Substitutions in an antibody Fv against a DUF1486 family protein

The problem at this site is charge. The target, a DUF1486 family protein, offers strands edged with serine and threonine, ringed by aspartates and glutamates, with a few basic side chains among them and little exposed grease. A binder has to satisfy those charges without losing the close packing that holds two surfaces together. Everything said here about structure and binding comes from computational prediction, not from measurement.

Target sequence: MTDYAERVHEYYDAVDADRIDDLLDLFADDVVYDRPGQPPIEGKAELEAFYREGRPLEDGSHTVHDVLVDGSRAAVRGTFSGVQDGEDVEFGFADVHVFEDGRIAERYTYTDRDTV

Starting antibody, heavy (VH) and light (VL) chains: VH: EVKLHQSGAELVNPGASVKISCKAPGYSSNLPLAEWVKQRPGHGLEWIGEIHANFGFTNYNEKFKDKATFTADTSSNTAYMQLSSLTSDDSAVYYCAKMQFKYWGQGTTVTVSS VL: DIELTQSPSSMYASLGERVTITCKASQDIYNKVNWFQQKPGKSPKTLIYHTDKLMDGVPSRFSGSGSGQDYSLIISSLEFEDMGIYYCLQGTIVPFTFGGGTKLELK

Co-folded model of the target and the binder:
């Protein structure tokens, strides 16, 4: 139980630090990552391309305000701060991480940017 | 560089309330998260809490949940902290911060007369 | 609450000296450490965020490092304008907490 909350913190540390190899090791090979307004990312090869080349946001930092764990699922409420097109951006987010065999098999992101 | 502007110094009587503002002028979008920090002479820094204006959530340090109330006006890009039932222990400099503490306001000194 | 213990609480240093200030957390804080400087009567100025990332306009003589529970701020060659009080801050686990500060004075 506490391992999934720790895994969540490890995810945000790795992505914020741009430690892409460590980040990718947290995911299952057949991961699905679904984000608002985008087709799902499927499999670790697509996920690696996304994190190395495809992210629209730079210099990111995630503040985790809540982590709720139930079984193999962790829900996160947080705030993202970063840079987009040379300007500071900040938005609220929710992530759901679904774990299989201790690795992230599914990830869903929701943001507040649609409603500003 | 982002410059956060806070409202001016307050001298108030015990039992009164004050409302401190924090604004990030010149941004094209709202900076929805504001952090609030208390600094007393000789007592260091204490996190009071935060507000996320777009989601409408607040997190209060338990020590301050009966002392501080956060609000925001997204149309003016302004965050507010109200301090209630003031005592001499509330005399301090209060800071806002944004972008996860990358940027700090200039501070608002609150002095509670005894 | 996570305790951040800064060392030393104060120090004297000479111009050109290498200065190291440490921040020890009571538990893992997953590298979300900021360092900021405060001069007398002034507001805080963030120097380092996310353990080792330098804010724009901060001189390259400042650097940060660490992981787990142990973090450091380093000034490679002290300059006169570096005098002031330095604080660490963990932004990982609510309530967010600050170190007690390190006062840096010219010897």
């Amino acid at each position: 139980m506490t391992d999934y909350a720790e895994r969540v913190h490890e995810y945000y540390d790795a992505v914020d630090a741009d430690r892409i190899d460590d980040l990718l090791d947290l995911f299952a090979d057949d991961v699905v990552y679904d984000r608002p307004g985008q087709p799902p990312i499927e499999g670790k090869a697509e996920l690696e391309a996304f994190y190395r080349e495809g992210r629209p946001l730079e210099d990111g930092s995630h503040t985790v305000h809540d982590v709720l764990v139930d079984g193999s699922r962790a829900a996160v409420r947080g705030t993202f701060s970063g840079v987009q097109d040379g300007e500071d951006v900040e938005f609220g987010f929710a992530d759901v991480h679904v774990f299989e065999d201790g690795r992230i098999a599914e990830r869903y992101t929701y943001t507040d940017r649609d409603t500003v | 560089e982002v410059k956060l502007h806070q409202s001016g110094a307050e001298l108030v009587n015990p039992g009164a309330s004050v409302k401190i503002s924090c604004k990030a002028p010149g941004y094209s979008s709202n900076l929805p998260l504001a952090e609030w920090v208390k600094q007393r002479p000789g007592h260091g820094l204490e996190w009071i809490g935060e507000i996320h204006a777009n989601f409408g959530f607040t997190n209060y340090n338990e020590k301050f949940k009966d002392k501080a109330t956060f609000t925001a006006d997204t149309s003016s890009n302004t965050a507010y902290m109200q301090l209630s039932s003031l005592t001499s222990d509330d005399s301090a400099v209060y800071y806002c911060a944004k972008m996860q503490f990358k940027y700090w306001g200039q501070g608002t000194t609150v002095t509670v007369s005894s | 609450d996570i305790e951040l213990t800064q060392s030393p609480s104060s120090m004297y240093a000479s111009l050109g000296e290498r200065v190291t200030i440490t921040c020890k957390a009571s538990q893992d804080i997953y590298n979300k450490v900021n360092w900021f400087q405060q001069k007398p009567g002034k507001s805080p100025k963030t120097l380092i965020y996310h353990t080792d990332k330098l804010m724009d306009g901060v001189p390259s003589r400042f650097s940060g490092s660490g992981s787990g529970q142990d973090y450091s701020l380093i000034i490679s060659s002290l300059e006169f304008e570096d005098m002031g009080i330095y604080y660490c801050l963990q932004g990982t686990i609510v309530p967010f907490t600050f170190g007690g500060g390190t006062k840096l004075e010219l010897k």

Numbering runs sequentially along each chain. In the starting model, heavy Met99 and Gln100 lie along the target strands, heavy Lys102 and light Lys53 pair with target Asp59, and light Tyr30 and Asn31 sit over the helix carrying His9 and Asp13. Each mutant below is compared with the parent, the best design at that point.

1. The first mutant carries heavy p.Leu31His, in CDR-H1. In the parent, Leu31 makes only slight contact with target Glu90. If you make this substitution in this binder, predicted binding to the target goes down sharply, so the parent stays. The model places His31 without confidence, so the contacts don't explain the loss. A polar ring may simply be a poor replacement for a greasy side chain here.

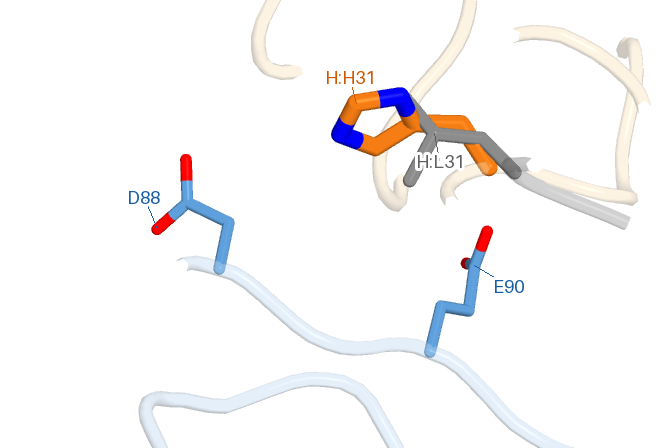
Heavy p.Leu31His near target Asp88 and Glu90, with the old side chain gray, the new one orange and the target blue. Throughout, dashed lines are the polar contacts of just the one model drawn; some don't hold up in repeat predictions, and the text doesn't count them.

2. This mutant combines heavy p.Leu33Ile (CDR-H1) with heavy p.Phe57Glu (CDR-H2). Leu33 packs against target Thr79 and bonds to Glu90 through its backbone; Phe57 lies against target Arg77. As a variant of the parent, the pair is predicted to be a stronger binder of the target, and it becomes the new parent. Ile33 now packs against Thr79, Glu90 and Phe91, while Glu57 forms a salt bridge with Arg77. Opposite charges probably suit that spot better than an aromatic ring, though the two effects aren't separated.

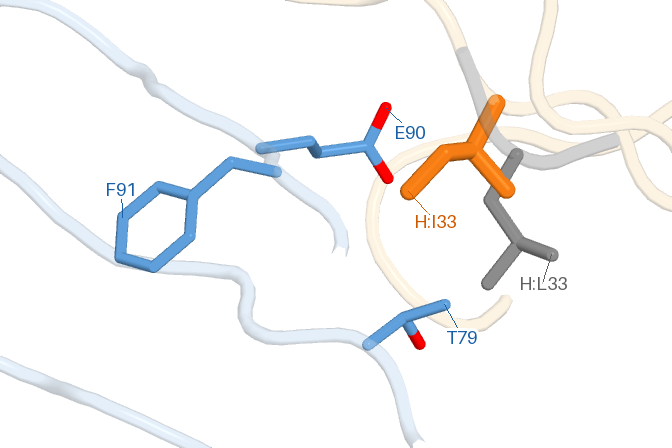
Heavy p.Leu33Ile beside target Thr79, Glu90 and Phe91.

3. Here heavy p.Phe55Asp (CDR-H2) comes with light p.Thr92Val (CDR-L3). Phe55 packs on target Thr111 and Asp112; Thr92 only grazes His9 and Val64. If I had to sum up the pair in a word, it'd be better, by prediction, and it is carried forward. Asp55 sits near Asp112, a like charge that should not help by itself. On the light chain, Val92 gains a backbone hydrogen bond with Val64, and Gly91 gains one to Thr63. Those bonds may outweigh the repulsion, but neither substitution can claim the gain.

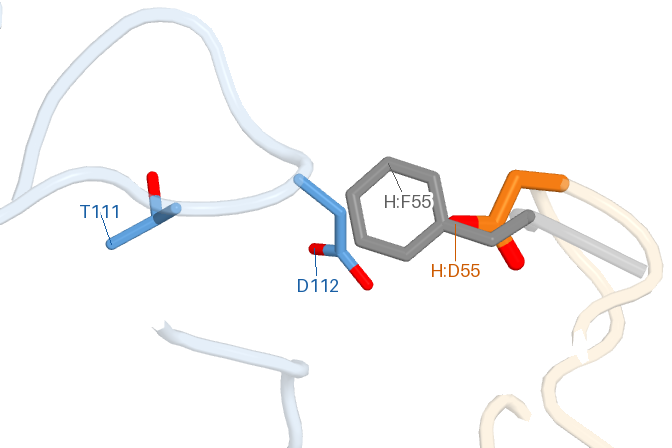
Heavy p.Phe55Asp beside target Thr111 and Asp112.

4. This mutant carries heavy p.Asn59Leu, in CDR-H2. Asn59 packs on target His65 and hydrogen-bonds to Arg77. Predicted affinity class: unaltered, so the parent stays. Leu59 keeps the packing on His65 but loses the bond to Arg77. Heavy Glu57 already pairs with that arginine, which may be why the loss costs so little.

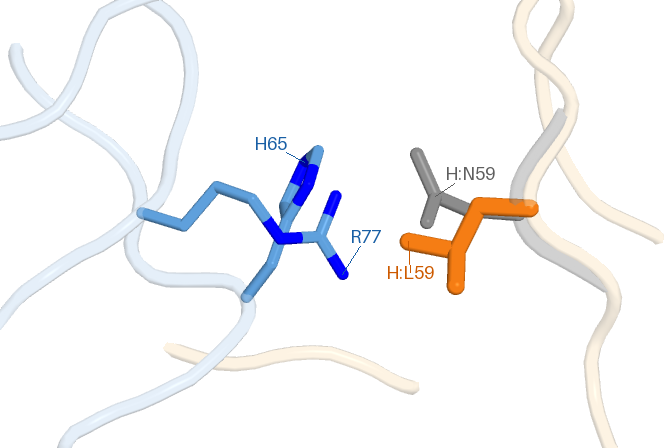
Heavy p.Asn59Leu between target His65 and Arg77.

5. The next mutant joins heavy p.Asn59Glu to heavy p.Gln100His (CDR-H3). Asn59 makes the contacts just described; Gln100 hydrogen-bonds to Ser61 and Thr63 and packs on Ser61 and Ser81. The mutant's predicted grip on the target is no tighter or looser than before, and the parent stays. Glu59 gains a salt bridge with Arg77, and His100 spreads its packing across Ser61 to Thr63 and Phe80 to Ser81. Meanwhile light Gly91 loses its backbone bond to Thr63, so gains and losses may cancel.

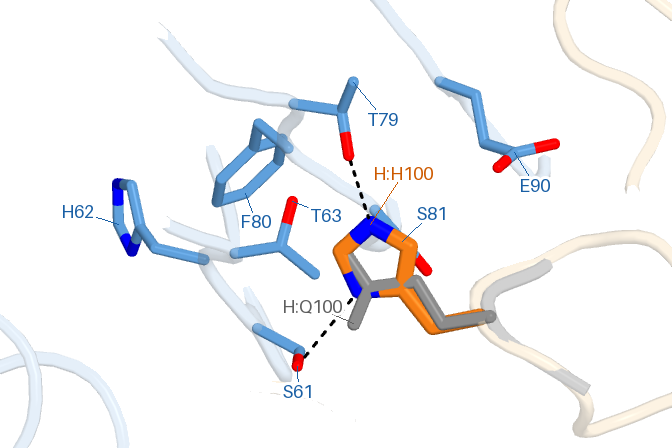
Heavy p.Gln100His over the target strands, from Ser61 to Thr63 and Thr79 to Ser81, with Glu90 nearby.

6. Two CDR-H2 substitutions come together: heavy p.His52Asn and heavy p.Asn54Arg. His52 barely meets His65, Thr79, Gly92 and Asp112, and Asn54 has no steady partner on the target. If you make both in this binder, predicted binding to the target goes up, and the mutant becomes the parent. Asn52 hydrogen-bonds to Asp112, and Arg54 forms a salt bridge with the same aspartate, despite lying close to Arg113. A positive charge plausibly answers Asp112 well, but the pair was not split.

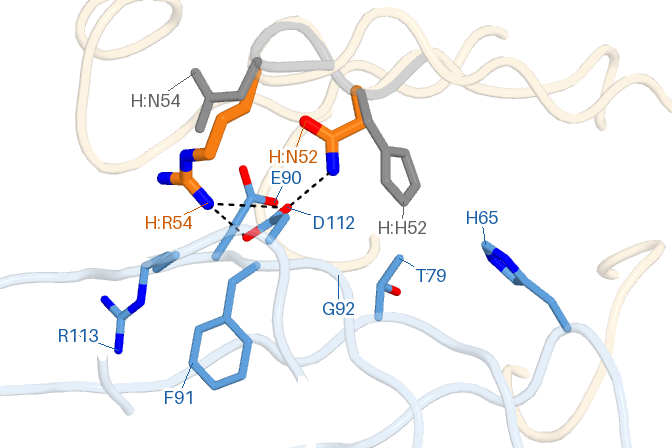
Heavy p.His52Asn and p.Asn54Arg around target Asp112 and Arg113.

7. This mutant pairs heavy p.Arg54Tyr with light p.Gly91Ser (CDR-L3). Arg54 holds Asp112 by a salt bridge; Gly91 lies loosely against His62 and Thr63. As a variant of the parent, the pair is predicted to be a weaker binder of the target, and it is set aside. Tyr54 still packs on Asp112 and hydrogen-bonds to its backbone, and Ser91 gains a backbone bond to Thr63. The likely cost is the lost charge pairing, since tyrosine is neutral.

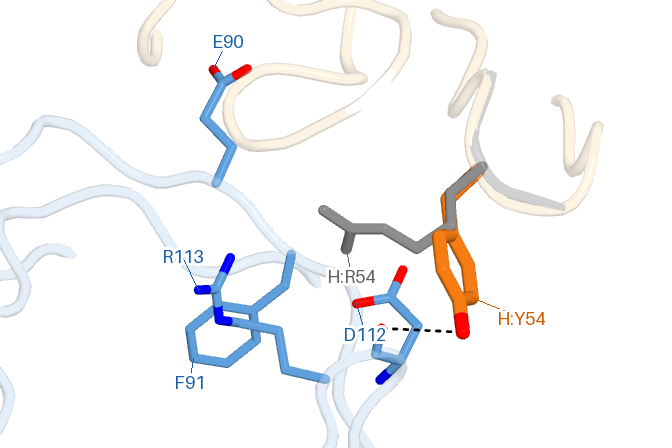
Heavy p.Arg54Tyr beside target Asp112 and Arg113.

8. Both substitutions are now in the light chain: p.Tyr30Glu (CDR-L1) and p.Gly91Arg. Tyr30 packs on target Glu6 and His9, while Gly91 makes its loose contact with His62 and Thr63. If I had to sum up the pair in a word, it'd be worse, and by a wide predicted margin; the parent stays. Neither new side chain is placed with confidence. Glu30 would face Glu6, Glu10 and Asp13, so repulsion is a reasonable suspect, but Arg91 may share the blame.

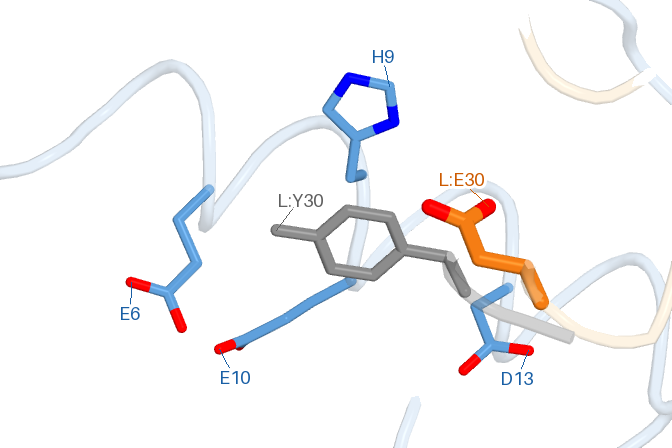
Light p.Tyr30Glu near target Glu6, His9, Glu10 and Asp13.

9. Light p.Tyr30Arg tests the opposite charge at the same position, where Tyr30 packs on Glu6 and His9. Predicted affinity class: compromised, and the parent stays. Arg30 forms salt bridges with both Glu6 and Asp13 and still packs on His9. Yet across the interface heavy Lys98 loses its salt bridge with Glu90, and heavy Ile33 its backbone bond there. The new local pairings evidently don't make up for losing the aromatic ring and those distant contacts.

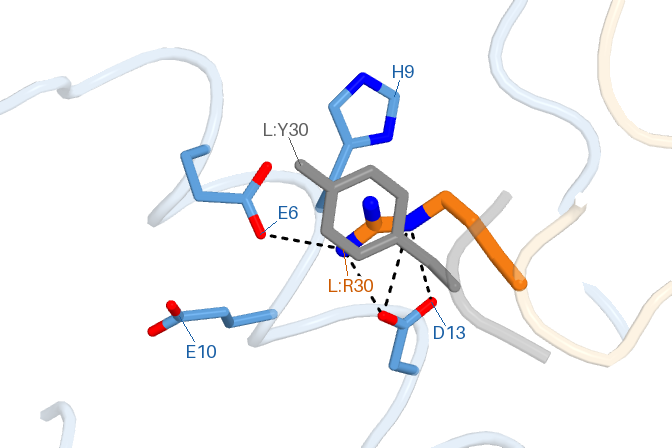
Light p.Tyr30Arg near target Glu6, His9, Glu10 and Asp13.

10. This mutant changes two CDR-H3 neighbors, heavy p.Lys98Asn and heavy p.Met99Tyr. Lys98 forms a salt bridge with target Glu90; Met99 packs on Ser81, Gly82, Asp88 and Glu90, and its backbone bonds to Glu90. The mutant's predicted grip on the target is far looser than before, and the parent stays. Neither replacement has a confident placement. Losing the positive charge opposite Glu90 probably hurts, as may the bulkier ring, but the two can't be told apart.

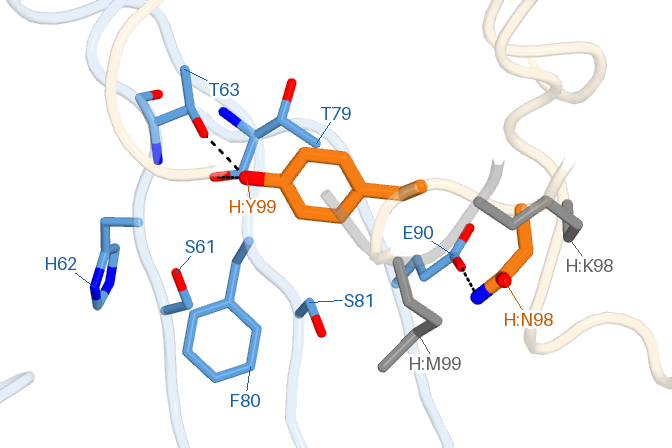
Heavy p.Lys98Asn and p.Met99Tyr near target Ser81 and Glu90.

11. Heavy p.Ile33His changes the CDR-H1 residue that packs on Thr79, Glu90 and Phe91 and bonds to Glu90 through its backbone. If you make this substitution in this binder, predicted binding to the target goes down sharply, and the parent stays. His33 keeps every one of those contacts. Elsewhere, heavy Lys98 loses its salt bridge with Glu90 and Met99 its packing on Ser81. These changes don't fully explain so large a drop; a more polar side chain may fit this spot poorly.

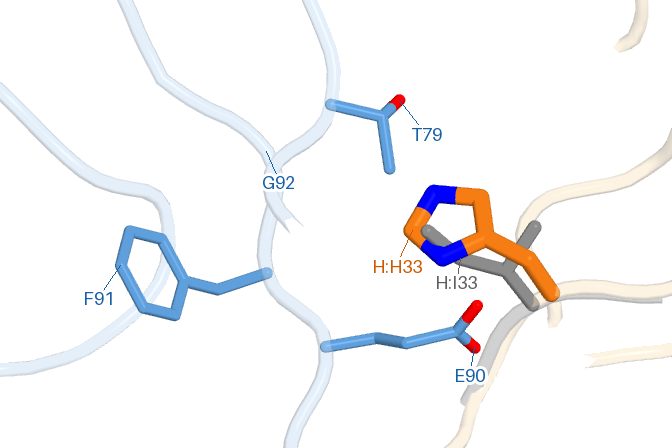
Heavy p.Ile33His beside target Thr79, Glu90, Phe91 and Gly92.

12. Back in CDR-H2, heavy p.Asn52Tyr is combined with heavy p.Arg54Ser. Both parent residues engage Asp112, Asn52 by a hydrogen bond and Arg54 by a salt bridge. As a variant of the parent, the pair is predicted to be a much weaker binder of the target, so it goes no further. Tyr52 turns to His65, Thr79 and Gly92, and Ser54 keeps only a hydrogen bond to Asp112. The missing positive charge is a likely part of the problem.

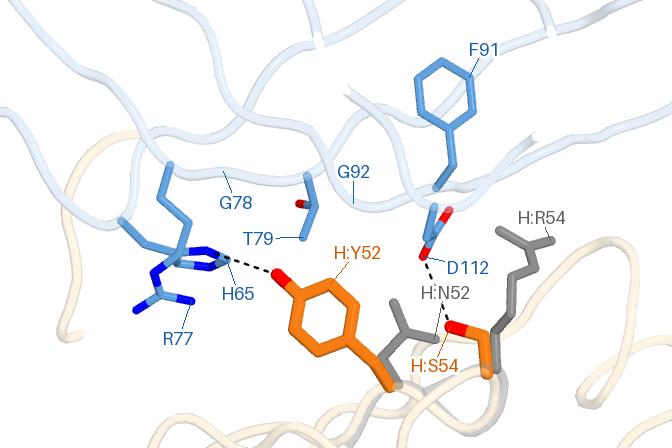
Heavy p.Asn52Tyr and p.Arg54Ser among target His65, Thr79, Gly92 and Asp112.

13. Heavy p.Asn52Lys with heavy p.Arg54Tyr moves the positive charge from one of these positions to the other, both of which contact Asp112 in the parent. If I had to sum up the pair in a word, it'd be worse, again by a large predicted margin, and the parent stays. Lys52 does form a salt bridge with Asp112, and Tyr54 hydrogen-bonds to the same residue. However, heavy Asn30 loses its backbone bond with Glu90, and Leu31 its packing on Asp88 and Val89. A charge near Asp112 is evidently not enough by itself.

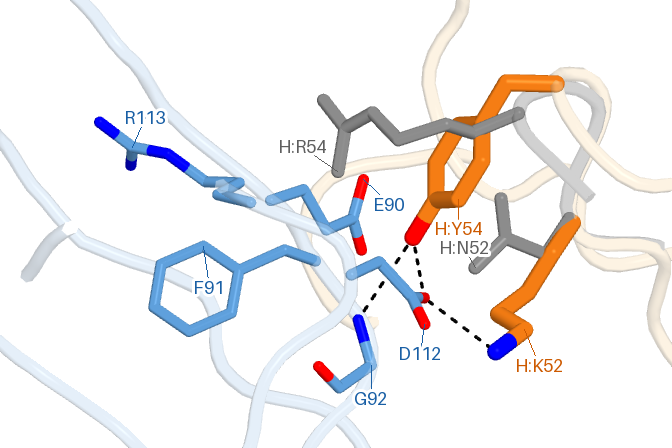
Heavy p.Asn52Lys and p.Arg54Tyr beside target Gly92, Asp112 and Arg113.

14. This mutant joins heavy p.Arg54Leu to light p.Gly91His. Arg54 has its salt bridge with Asp112, and Gly91 its slight contact with His62 and Thr63. Predicted affinity class: compromised, and the parent stays. Leu54 finds no steady partner, while His91 gains a backbone bond to Thr63. Leucine can't answer the aspartate's charge, which probably outweighs the light-chain gain.

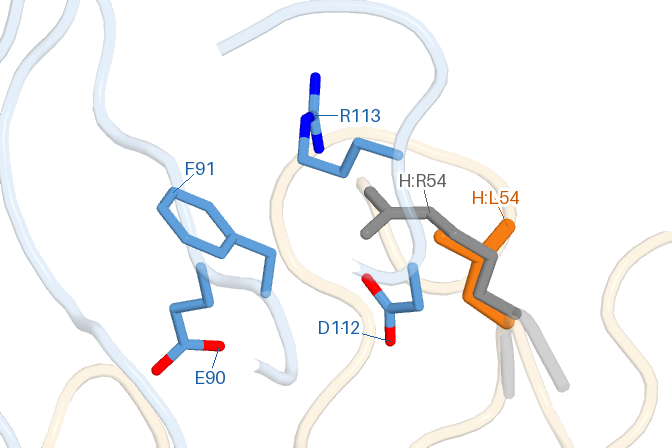
Heavy p.Arg54Leu near target Asp112 and Arg113.

15. Light p.Asn31His is a single substitution in CDR-L1, where Asn31 hydrogen-bonds to and packs on target Asp13. The mutant's predicted grip on the target is tighter than before, and it becomes the parent. His31 makes the same two contacts, and neighboring light Tyr30 shifts its packing from Glu6 to Asp13. Histidine can carry some positive charge, which may suit an aspartate, though the contacts alone hardly explain the gain.

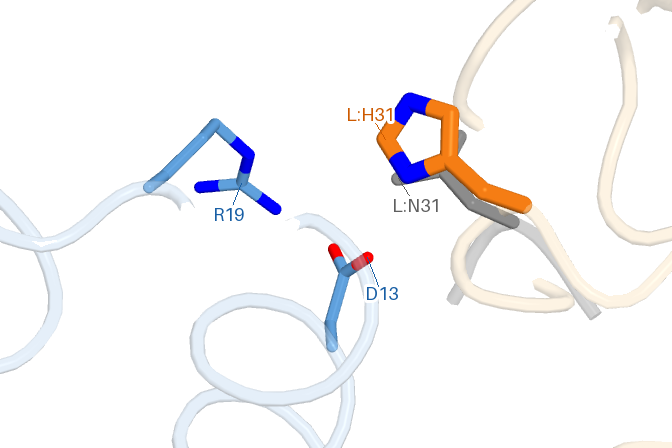
Light p.Asn31His beside target Asp13 and Arg19.

16. Heavy p.Leu31Val trims a CDR-H1 side chain that, in this parent, packs on Asp88, Val89 and Glu90. If you make this substitution in this binder, predicted binding to the target stays put, and the parent is kept. Val31 still packs on Asp88 and Glu90. Heavy Lys98 loses its salt bridge with Glu90, but heavy Tyr27 gains contacts with Asp88, which may balance it. The smaller side chain remains greasy.

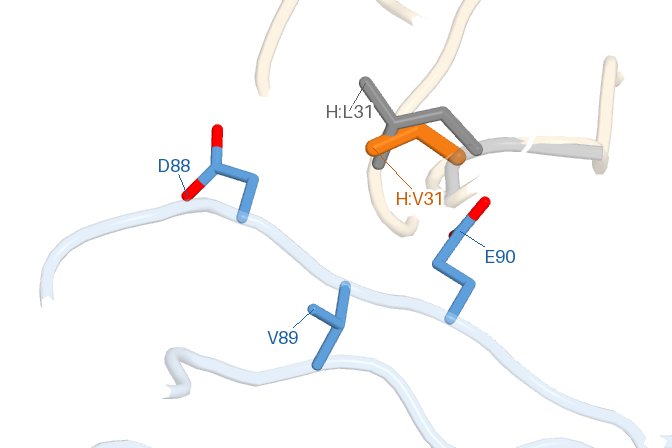
Heavy p.Leu31Val beside target Asp88, Val89 and Glu90.

17. Light p.Gly91Thr stands alone at a position that, in the parent, only brushes His62 and Thr63. As a variant of the parent, it is predicted to be a stronger binder of the target, and it is carried forward. Thr91 gains a backbone bond to Thr63, and heavy Gln100 now hydrogen-bonds to Thr63 instead of packing on it. Serine and histidine gained the same backbone bond in weaker mutants, but both came with the loss of heavy Arg54. Here the extra contact probably counts because that arginine is intact.

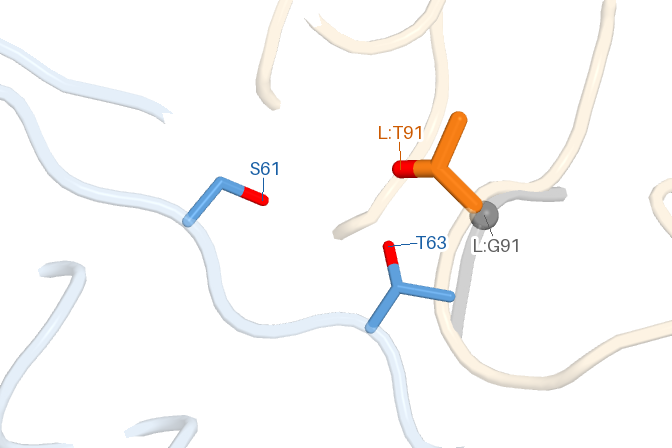
Light p.Gly91Thr beside target Ser61 and Thr63.

This last mutant is the best design overall, predicted to bind far more strongly than the starting antibody.

Final design, heavy and light chains: VH: EVKLHQSGAELVNPGASVKISCKAPGYSSNLPIAEWVKQRPGHGLEWIGEINARDGETNYNEKFKDKATFTADTSSNTAYMQLSSLTSDDSAVYYCAKMQFKYWGQGTTVTVSS VL: DIELTQSPSSMYASLGERVTITCKASQDIYHKVNWFQQKPGKSPKTLIYHTDKLMDGVPSRFSGSGSGQDYSLIISSLEFEDMGIYYCLQTVIVPFTFGGGTKLELK

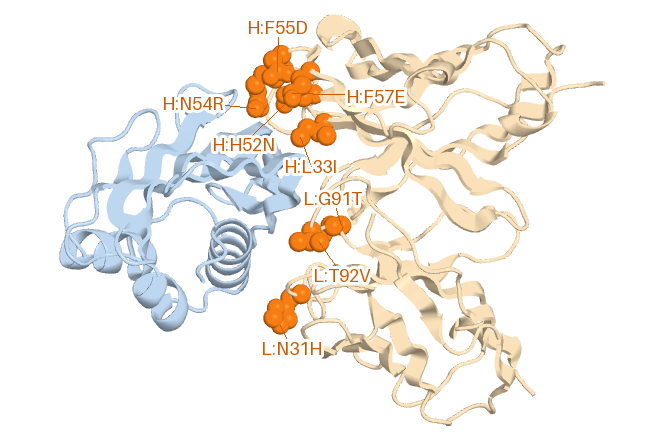
The final complex, target pale blue and binder pale orange, with side chains that differ from the start shown as orange spheres.

What this target wants, as far as the predictions go, is charge matched in the right places around a well-packed center. In CDR-H2, they favor arginine at heavy 54 facing Asp112, with asparagine at 52; every mutant lacking Arg54 fares worse, though each carried a second substitution. Glutamate at heavy 57 suits Arg77, with the caveat that it arrived alongside Ile33. Heavy 59 is forgiving.

In CDR-H1, heavy 31 should stay greasy, as leucine or valine, and heavy 33 does well as isoleucine; histidine is strongly disfavored at both. In CDR-H3, keeping Lys98 and Met99 together is the safer choice, since replacing both is costly. The Lys98 salt bridge alone isn't decisive, because the valine mutant loses it without harm.

On the light chain, position 30 favors tyrosine over either charge, position 31 favors histidine against Asp13, and position 91 favors threonine. Above all, a new salt bridge shouldn't be trusted by itself: several weaker mutants gain one while contacts elsewhere come undone.